Scientist: The target is a bacterial IclR family transcriptional regulator, with this sequence: MPRGDDDRRVAEKLFAIADAFERGDELTLSEIAERARLPLSTAHRLLGEWVEWGGITRSSDGRYRVGIKLWRLAVRQPSSRRLRIAAKLYLEDLFESTGEHVHLAVREGLGAVYLERMSGVNAVPSITDIGSRLPLHATGVGQALLAFAPPGVFEDVIAAGPRRFLPGTIVEEGALRERMVRIRATGVATSVEALTKGAFSVAAPVRDATGDVVAAVSIIAHVERRDEPQFALGVRIAGRGISAALGHRP

The starting minibinder is: RRRNRLLRMFLSALKRQFARRKRKARKNGDGDAFFRDYLRFVRMVYRDYLEALRFSDDFDFFRR

The two are predicted to dock like this:
Amino acid sequence: MPRGDDDRRVAEKLFAIADAFERGDELTLSEIAERARLPLSTAHRLLGEWVEWGGITRSSDGRYRVGIKLWRLAVRQPSSRRLRIAAKLYLEDLFESTGEHVHLAVREGLGAVYLERMSGVNAVPSITDIGSRLPLHATGVGQALLAFAPPGVFEDVIAAGPRRFLPGTIVEEGALRERMVRIRATGVATSVEALTKGAFSVAAPVRDATGDVVAAVSIIAHVERRDEPQFALGVRIAGRGISAALGHRP
Amino acid sequence: RRRNRLLRMFLSALKRQFARRKRKARKNGDGDAFFRDYLRFVRMVYRDYLEALRFSDDFDFFRR
Repeated sequence: MPRGDDDRRVAEKLFAIADAFERGDELTLSEIAERARLPLSTAHRLLGEWVEWGGITRSSDGRYRVGIKLWRLAVRQPSSRRLRIAAKLYLEDLFESTGEHVHLAVREGLGAVYLERMSGVNAVPSITDIGSRLPLHATGVGQALLAFAPPGVFEDVIAAGPRRFLPGTIVEEGALRERMVRIRATGVATSVEALTKGAFSVAAPVRDATGDVVAAVSIIAHVERRDEPQFALGVRIAGRGISAALGHRP
Repeated sequence: RRRNRLLRMFLSALKRQFARRKRKARKNGDGDAFFRDYLRFVRMVYRDYLEALRFSDDFDFFRR
């Protein structure tokens, strides 16, 4: 039985179905219904609307996936497109020089979202994908974005109760605030085993023509390599290069 | 060995930025902006490079 959601508006139920795809590429009716908190018959009917519109497709094996129509709409988002184009060559250079995972991320509310990634062959195994939403306090890209976020964002992260993922996750307000001050002073964020065991990340901000930080570029590598100087240099170079391509003039 | 990698990264960054800005200046016809912007970029990346060298030197110096 649905968990107290029969009084939701139809639009909210349709959005809940779409949100089910934040985890997993292909889902069964049962998985979608569970995640959206809908009866199977309701989920099936509303999935029919999504399929008819083209935002979700049903394959011959009965599984559902996000339809190409949503992708066509999403790629038209102009700031994301401009950022990804500006970043491409610099991300490639960073990947070539380090051999490690490379990411470009933007802030969405209290999370960081990867817009681009490159996967290192010998890199740490556990990688999130493009579109994944990551905690601002527990990732290198997240801390770089948080350090330069608009007023109020830091306080909202604290009020939300930052989760401790590993012993190395910084969750205390004073420690996080001091970290933000240091990132603003140095221009680089380093995160050591804060989200993924055995991993460290280094990130640098990306600025647009107005000087606002609009993204972060990072690497993720095995934690034993954390003292190698090329990673911070690499992300700083990439961050400055992408910023210049966006029109930033320091 | 590490110093050679850092130098190659620094020089590659300068080369790529020079080429990008040269293409932009030819398209826009703005040679003065090209030099000012390029030199500013070089100064900032040079600081990053010197910091990376200093970190590398400090690491080697404290090996015991």

Colleague: All structures and binding effects here are predicted by computation rather than measured.

Scientist: What happens with the binder mutations R2->E, M9->I and Y49->F?

Colleague: In the binder's first helix, R2 rests on target P229, and M9 on target S97, Q230 and L233. Y49, in the second helix, grazes L233. Predicted binding is greatly reduced, and no reliable bound arrangement emerges. Branched isoleucine may fit poorly where flexible methionine lies, but the effects can't be separated. The starting design remains the running best.

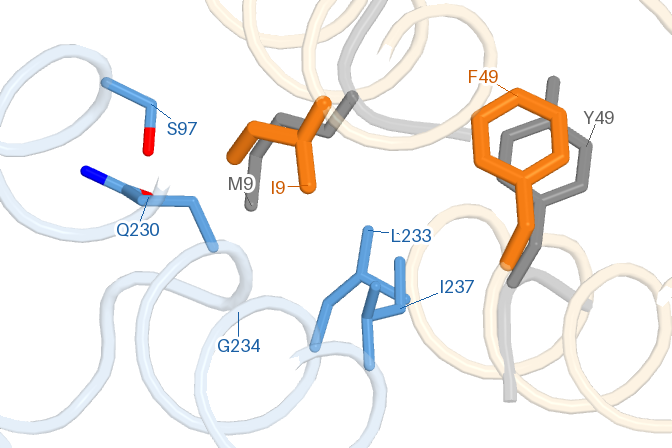
M9->I and Y49->F near target S97, Q230 and L233, with old side chains gray, new ones orange and target residues blue. Each close-up shows one of several predicted models, with close polar atoms joined by dashes; the text counts only contacts that most of the models share.

Scientist: And A52->L by itself?

Colleague: A52, in the second helix, sits against target L233. The mutation is expected to hurt badly. Leucine reaches target A232 as well, but the binder shifts, and its R16 and R20 lose contacts with target Y90. There is probably too little room for the larger side chain.

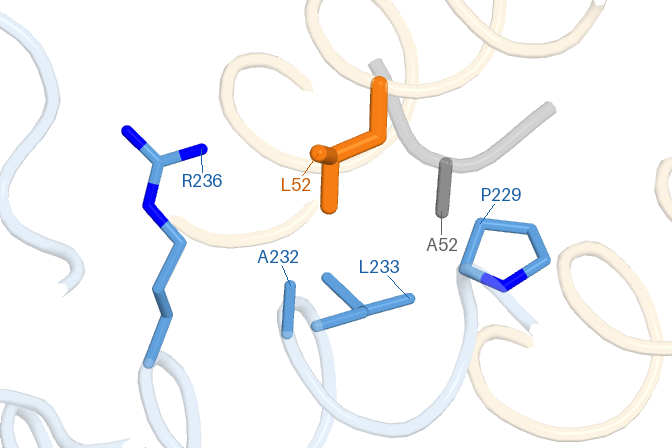
A52->L beside target A232 and L233.

Scientist: How about R16->Q, F41->W and D48->G together?

Colleague: Binder R16 touches target Y90 and forms a salt bridge with D93. Binder F41 lies against target R240, and binder D48 pairs with R236 and R240. This variant is far inferior by the score and can't be placed with confidence. Removing complementary charges from both helices is a plausible cause, though bulky tryptophan or helix-weakening glycine could contribute.

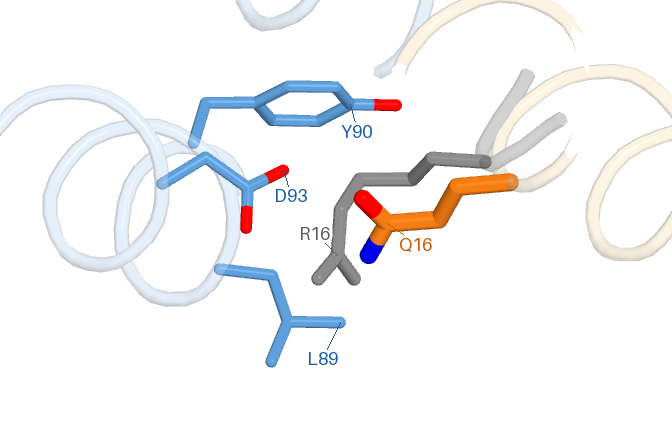
R16->Q overlaid on the earlier design's pose, near target L89, Y90 and D93.

Scientist: What does M44->Q do?

Colleague: M44, in the second helix, contacts target R240 and P250. Predicted binding is improved, making this the running best. Glutamine keeps both contacts, and its polar amide may suit the neighboring arginine better. Elsewhere, binder R16 leaves target Y90 and gains a salt bridge to E96, while binder R20 trades its hydrogen bond to Y90 for packing against target L89 and Y90.

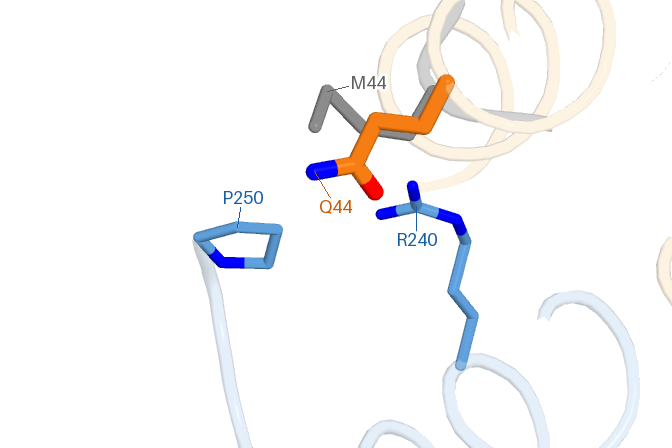
M44->Q with target R240 and P250.

Scientist: With Q44 in place, what about D48->E?

Colleague: Binder D48 bridges target R236 and R240. The mutation is predicted to be severely damaging. Glutamate keeps those salt bridges, but the binder moves, and its R16 loses the bridge to target D93. The extra length seems to matter even with the charge preserved.

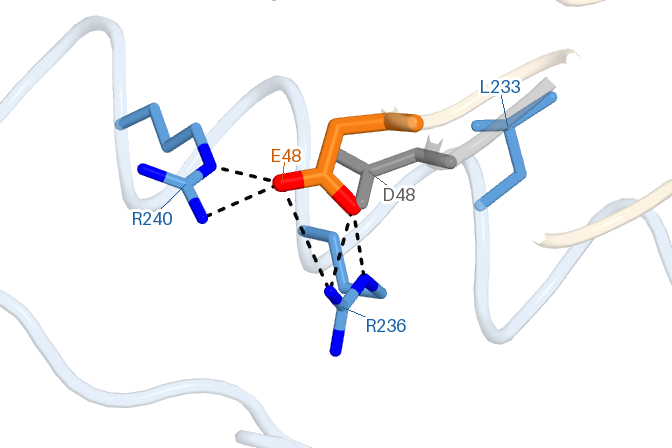
D48->E near target L233, R236 and R240.

Scientist: Suppose the mutations are A13->L, R16->I and Y49->Q.

Colleague: Binder A13 sits on target I237, binder R16 pairs with target D93 and E96, and binder Y49 brushes target L233. The combination is expected to hurt greatly, and it yields no dependable pose. Leucine may crowd I237, and isoleucine can't form salt bridges, but no single cause is isolated.

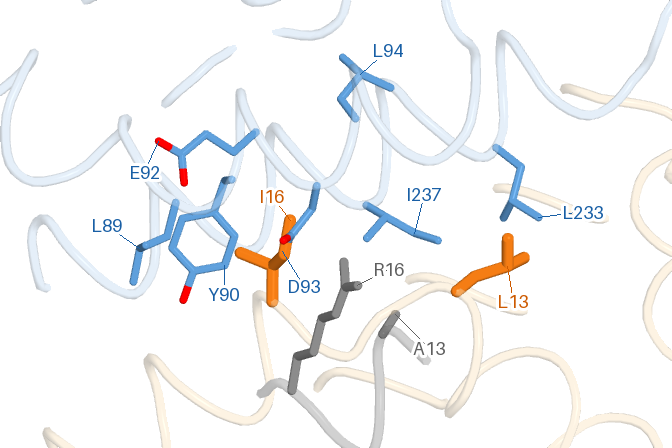
R16->I and A13->L overlaid on the earlier design's pose, near target Y90, D93 and I237.

Scientist: What about R5->K, R20->K and K24->E, all in the first helix?

Colleague: R5 contacts target Q230. R20 lies on target L89 and Y90 and pairs with D93, while K24 skims target A244 and A245. Predicted binding is reduced. Binder K5 adds a hydrogen bond to the backbone of target S97, but K20 exchanges the arginine's partners for target A245, and E24 has no lasting contact. Binder R16 also loses target E96. The lost salt bridges may outweigh the gain.

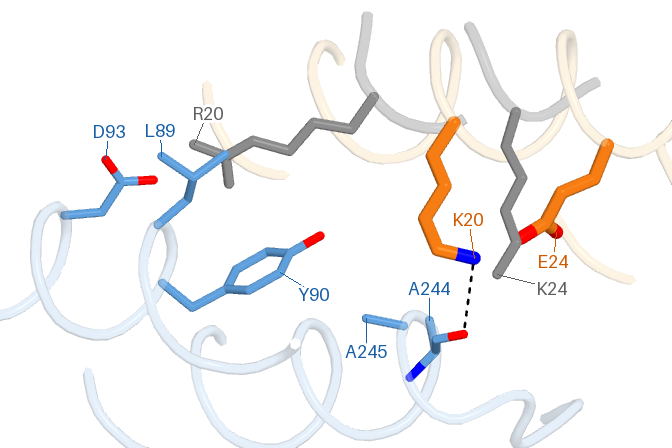
R20->K and K24->E with target L89, Y90, D93, A244 and A245.

Scientist: And R16->Q with A33->V and Y49->R?

Colleague: Binder R16 bridges target D93 and E96, whereas A33 and Y49 only graze target R249 and L233, respectively. The variant is far inferior by the score, with no convincing placement on the target. Losing the positive charge at 16 is again a suspect, although an arginine near hydrophobic L233 could also be costly.

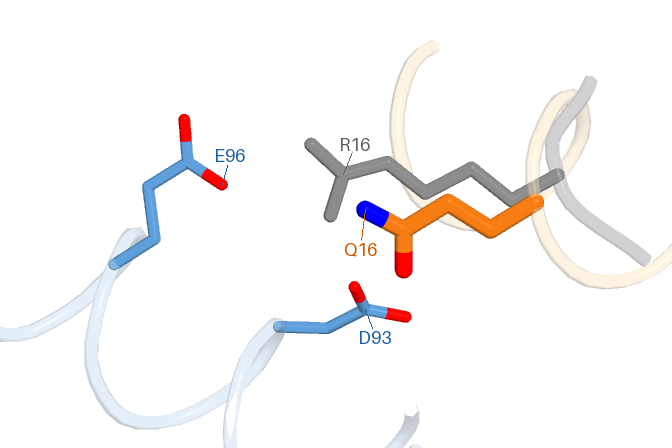
R16->Q overlaid on the earlier design's pose, beside target D93 and E96.

Scientist: How do R16->K, A33->Q and S56->N fare?

Colleague: R16 and A33 start from those same contacts, and binder S56 lightly touches target P229. This set is predicted to be advantageous and joins Q44 in the running best. K16 keeps the bridges to target D93 and E96, Q33 hydrogen-bonds to target R249, and N56 settles against P229. Binder R36 also no longer sits close to the like-charged R249. Any of these changes could contribute.

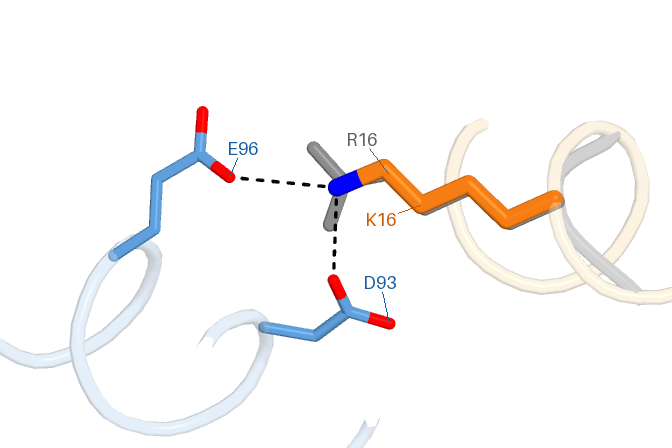
R16->K facing target D93 and E96.

Scientist: From there, what does F41->Q do?

Colleague: The ring of binder F41 lies against target R240. Predicted binding is sharply reduced, and the model finds no trustworthy pose. As the only mutation, it carries the blame. An aromatic ring probably provides a broad surface for the arginine that glutamine can't replace.

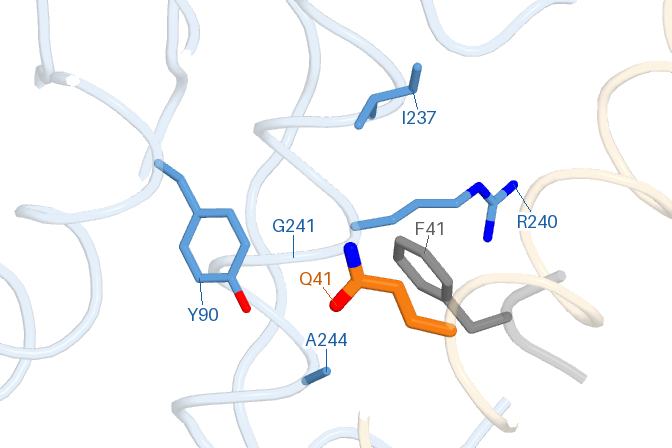
F41->Q among target Y90, I237, R240, G241 and A244.

Scientist: What about R2->A, Q17->F and R40->N?

Colleague: Binder R2 now pairs with target D227 and touches E228 and P229. Binder Q17 hydrogen-bonds to target Y90, and binder R40 rests on target P250 and bonds to its backbone. Predicted binding is essentially unchanged, so the running best stays. A2 merely brushes P229, F17 contacts target A244 instead of Y90, and N40 keeps the backbone bond. New contacts, including a hydrogen bond from binder R21 to the A244 backbone, may offset the losses.

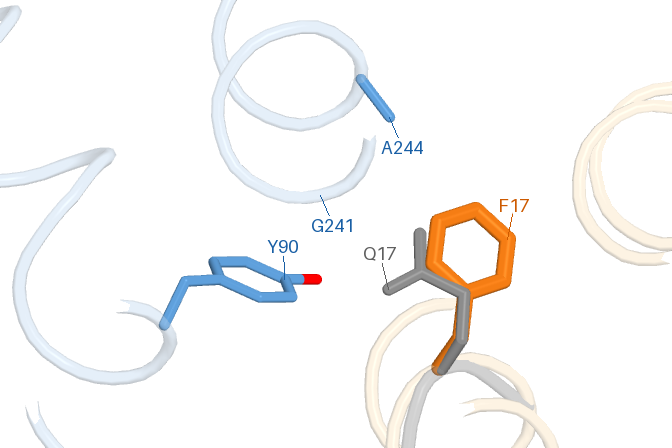
Q17->F near target Y90, G241 and A244.

Scientist: And V45->I, D48->N and F59->S, along the second helix?

Colleague: V45 touches target I237, D48 lies against target R236 and pairs with R240, and F59 contacts target D227. Together they are expected to hurt a great deal. I45 also reaches R240, N48 makes a hydrogen bond in place of the salt bridge, and S59 has no persistent partner. Binder R40 and Q44 lose contacts with target P250 too. The missing negative charge is a likely factor, though crowding by isoleucine is possible.

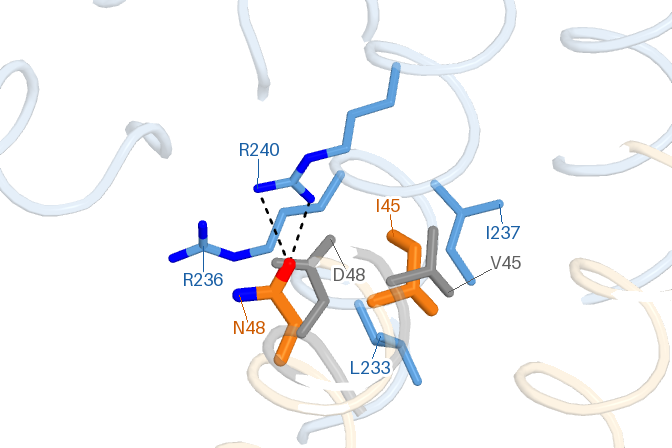
D48->N and V45->I with target R236, I237 and R240.

Scientist: What comes of R1->G, R40->N and F59->Q?

Colleague: Binder R1 has no stable contact, R40 meets target P250, and F59 meets target D227. The variant is superior by the score, and all three mutations enter the running best. G1 stays free of the target, N40 keeps the backbone hydrogen bond without the packing, and Q59 still touches D227. These contacts don't explain the gain.

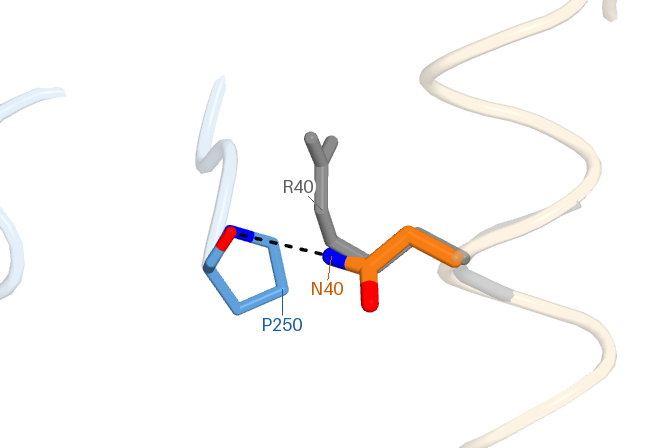
R40->N beside target P250.

Scientist: How about R20->H, R47->I and A52->L?

Colleague: Binder R20 contacts target L89, Y90 and D93, binder R47 sits near the like-charged target R240, and binder A52 rests on target L233. The set is predicted to be highly damaging. H20 hydrogen-bonds to D93 instead of forming a salt bridge, I47 makes no consistent contact, and L52 again reaches target A232. Binder K16 also loses its bridge to D93. Since A52->L alone is costly in the starting design, it is the leading suspect.

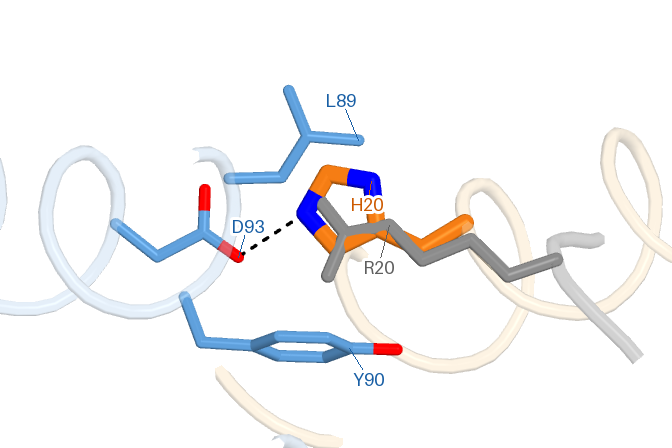
R20->H with target L89, Y90 and D93.

Scientist: What does F41->Y do?

Colleague: Binder F41 still lies on target R240. Tyrosine is predicted to be tolerated, with no clear gain, so F41 stays. Y41 only grazes target I237 and R240. Set beside the glutamine variant, this suggests that the aromatic ring matters, perhaps for supporting the binder's own fold as well as for contact.

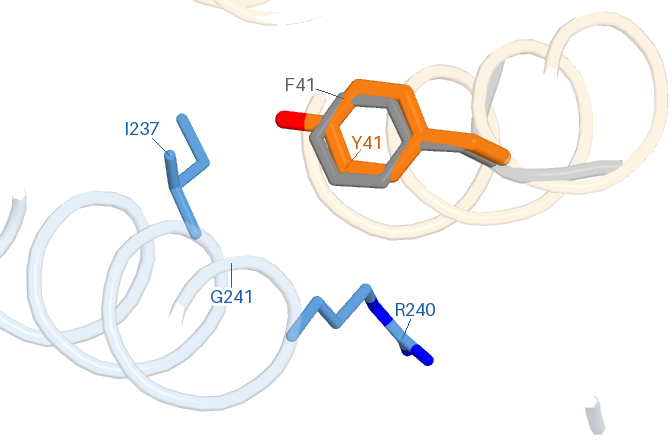
F41->Y near target I237, R240 and G241.

Scientist: And R63->N?

Colleague: R63, at the end of the second helix, hardly reaches target D227. Predicted binding is about unchanged, and the mutation isn't kept. Asparagine makes the same faint contact, so this position probably contributes little.

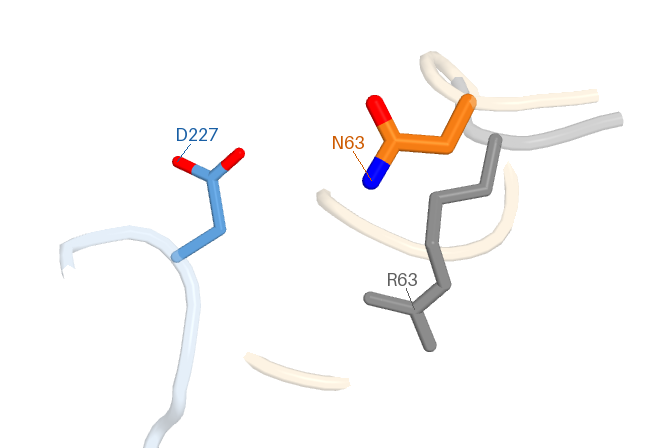
R63->N beside target D227.

Scientist: Which design is best overall?

Colleague: The one carrying R1->G, R16->K, A33->Q, R40->N, M44->Q, S56->N and F59->Q. Its predicted binding is greatly improved over the start, and its interface is modelled with confidence. Its sequence is: GRRNRLLRMFLSALKKQFARRKRKARKNGDGDQFFRDYLNFVRQVYRDYLEALRFNDDQDFFRR

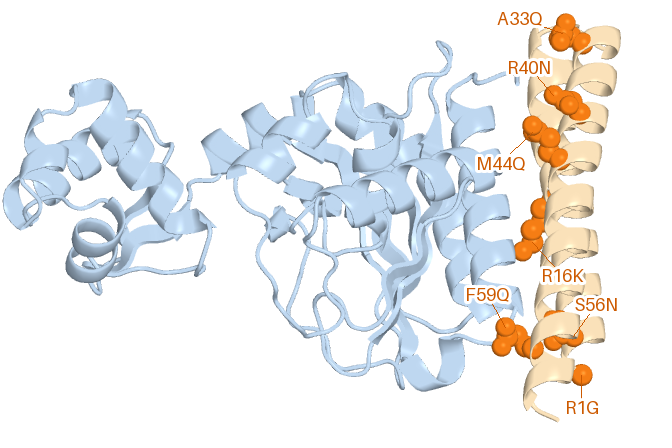
The whole final complex, with the target pale blue, the binder pale orange and side chains that differ from the start as orange spheres.

Scientist: So what does this target want from a binder?

Colleague: The predictions favor two helices that cover target L233 and I237 with closely fitting nonpolar side chains, here binder L6, M9, A13, V45 and A52. Position 52 does better small. The same may hold for 13, though it changes only alongside other mutations. Binder position 41, by target R240, favors an aromatic ring, either phenylalanine or tyrosine.

Around that patch, they favor complementary charges: lysine or arginine at binder 16 for target D93 and E96, arginine at binder 20 for D93, and aspartate at binder 48 for target R236 and R240. Glutamine at binder 44 is expected to help on its own, and in the final model it hydrogen-bonds to R240. Neutral amides also suit the edges, with binder Q33, N40, N56 and Q59 meeting target R249, P250, P229 and D227, respectively, although that evidence comes from combined mutations.

The predictions argue against leucine at 52, losing the ring at 41 and lengthening D48 even to glutamate. Less directly, they also argue against removing the charge at 16 or 48.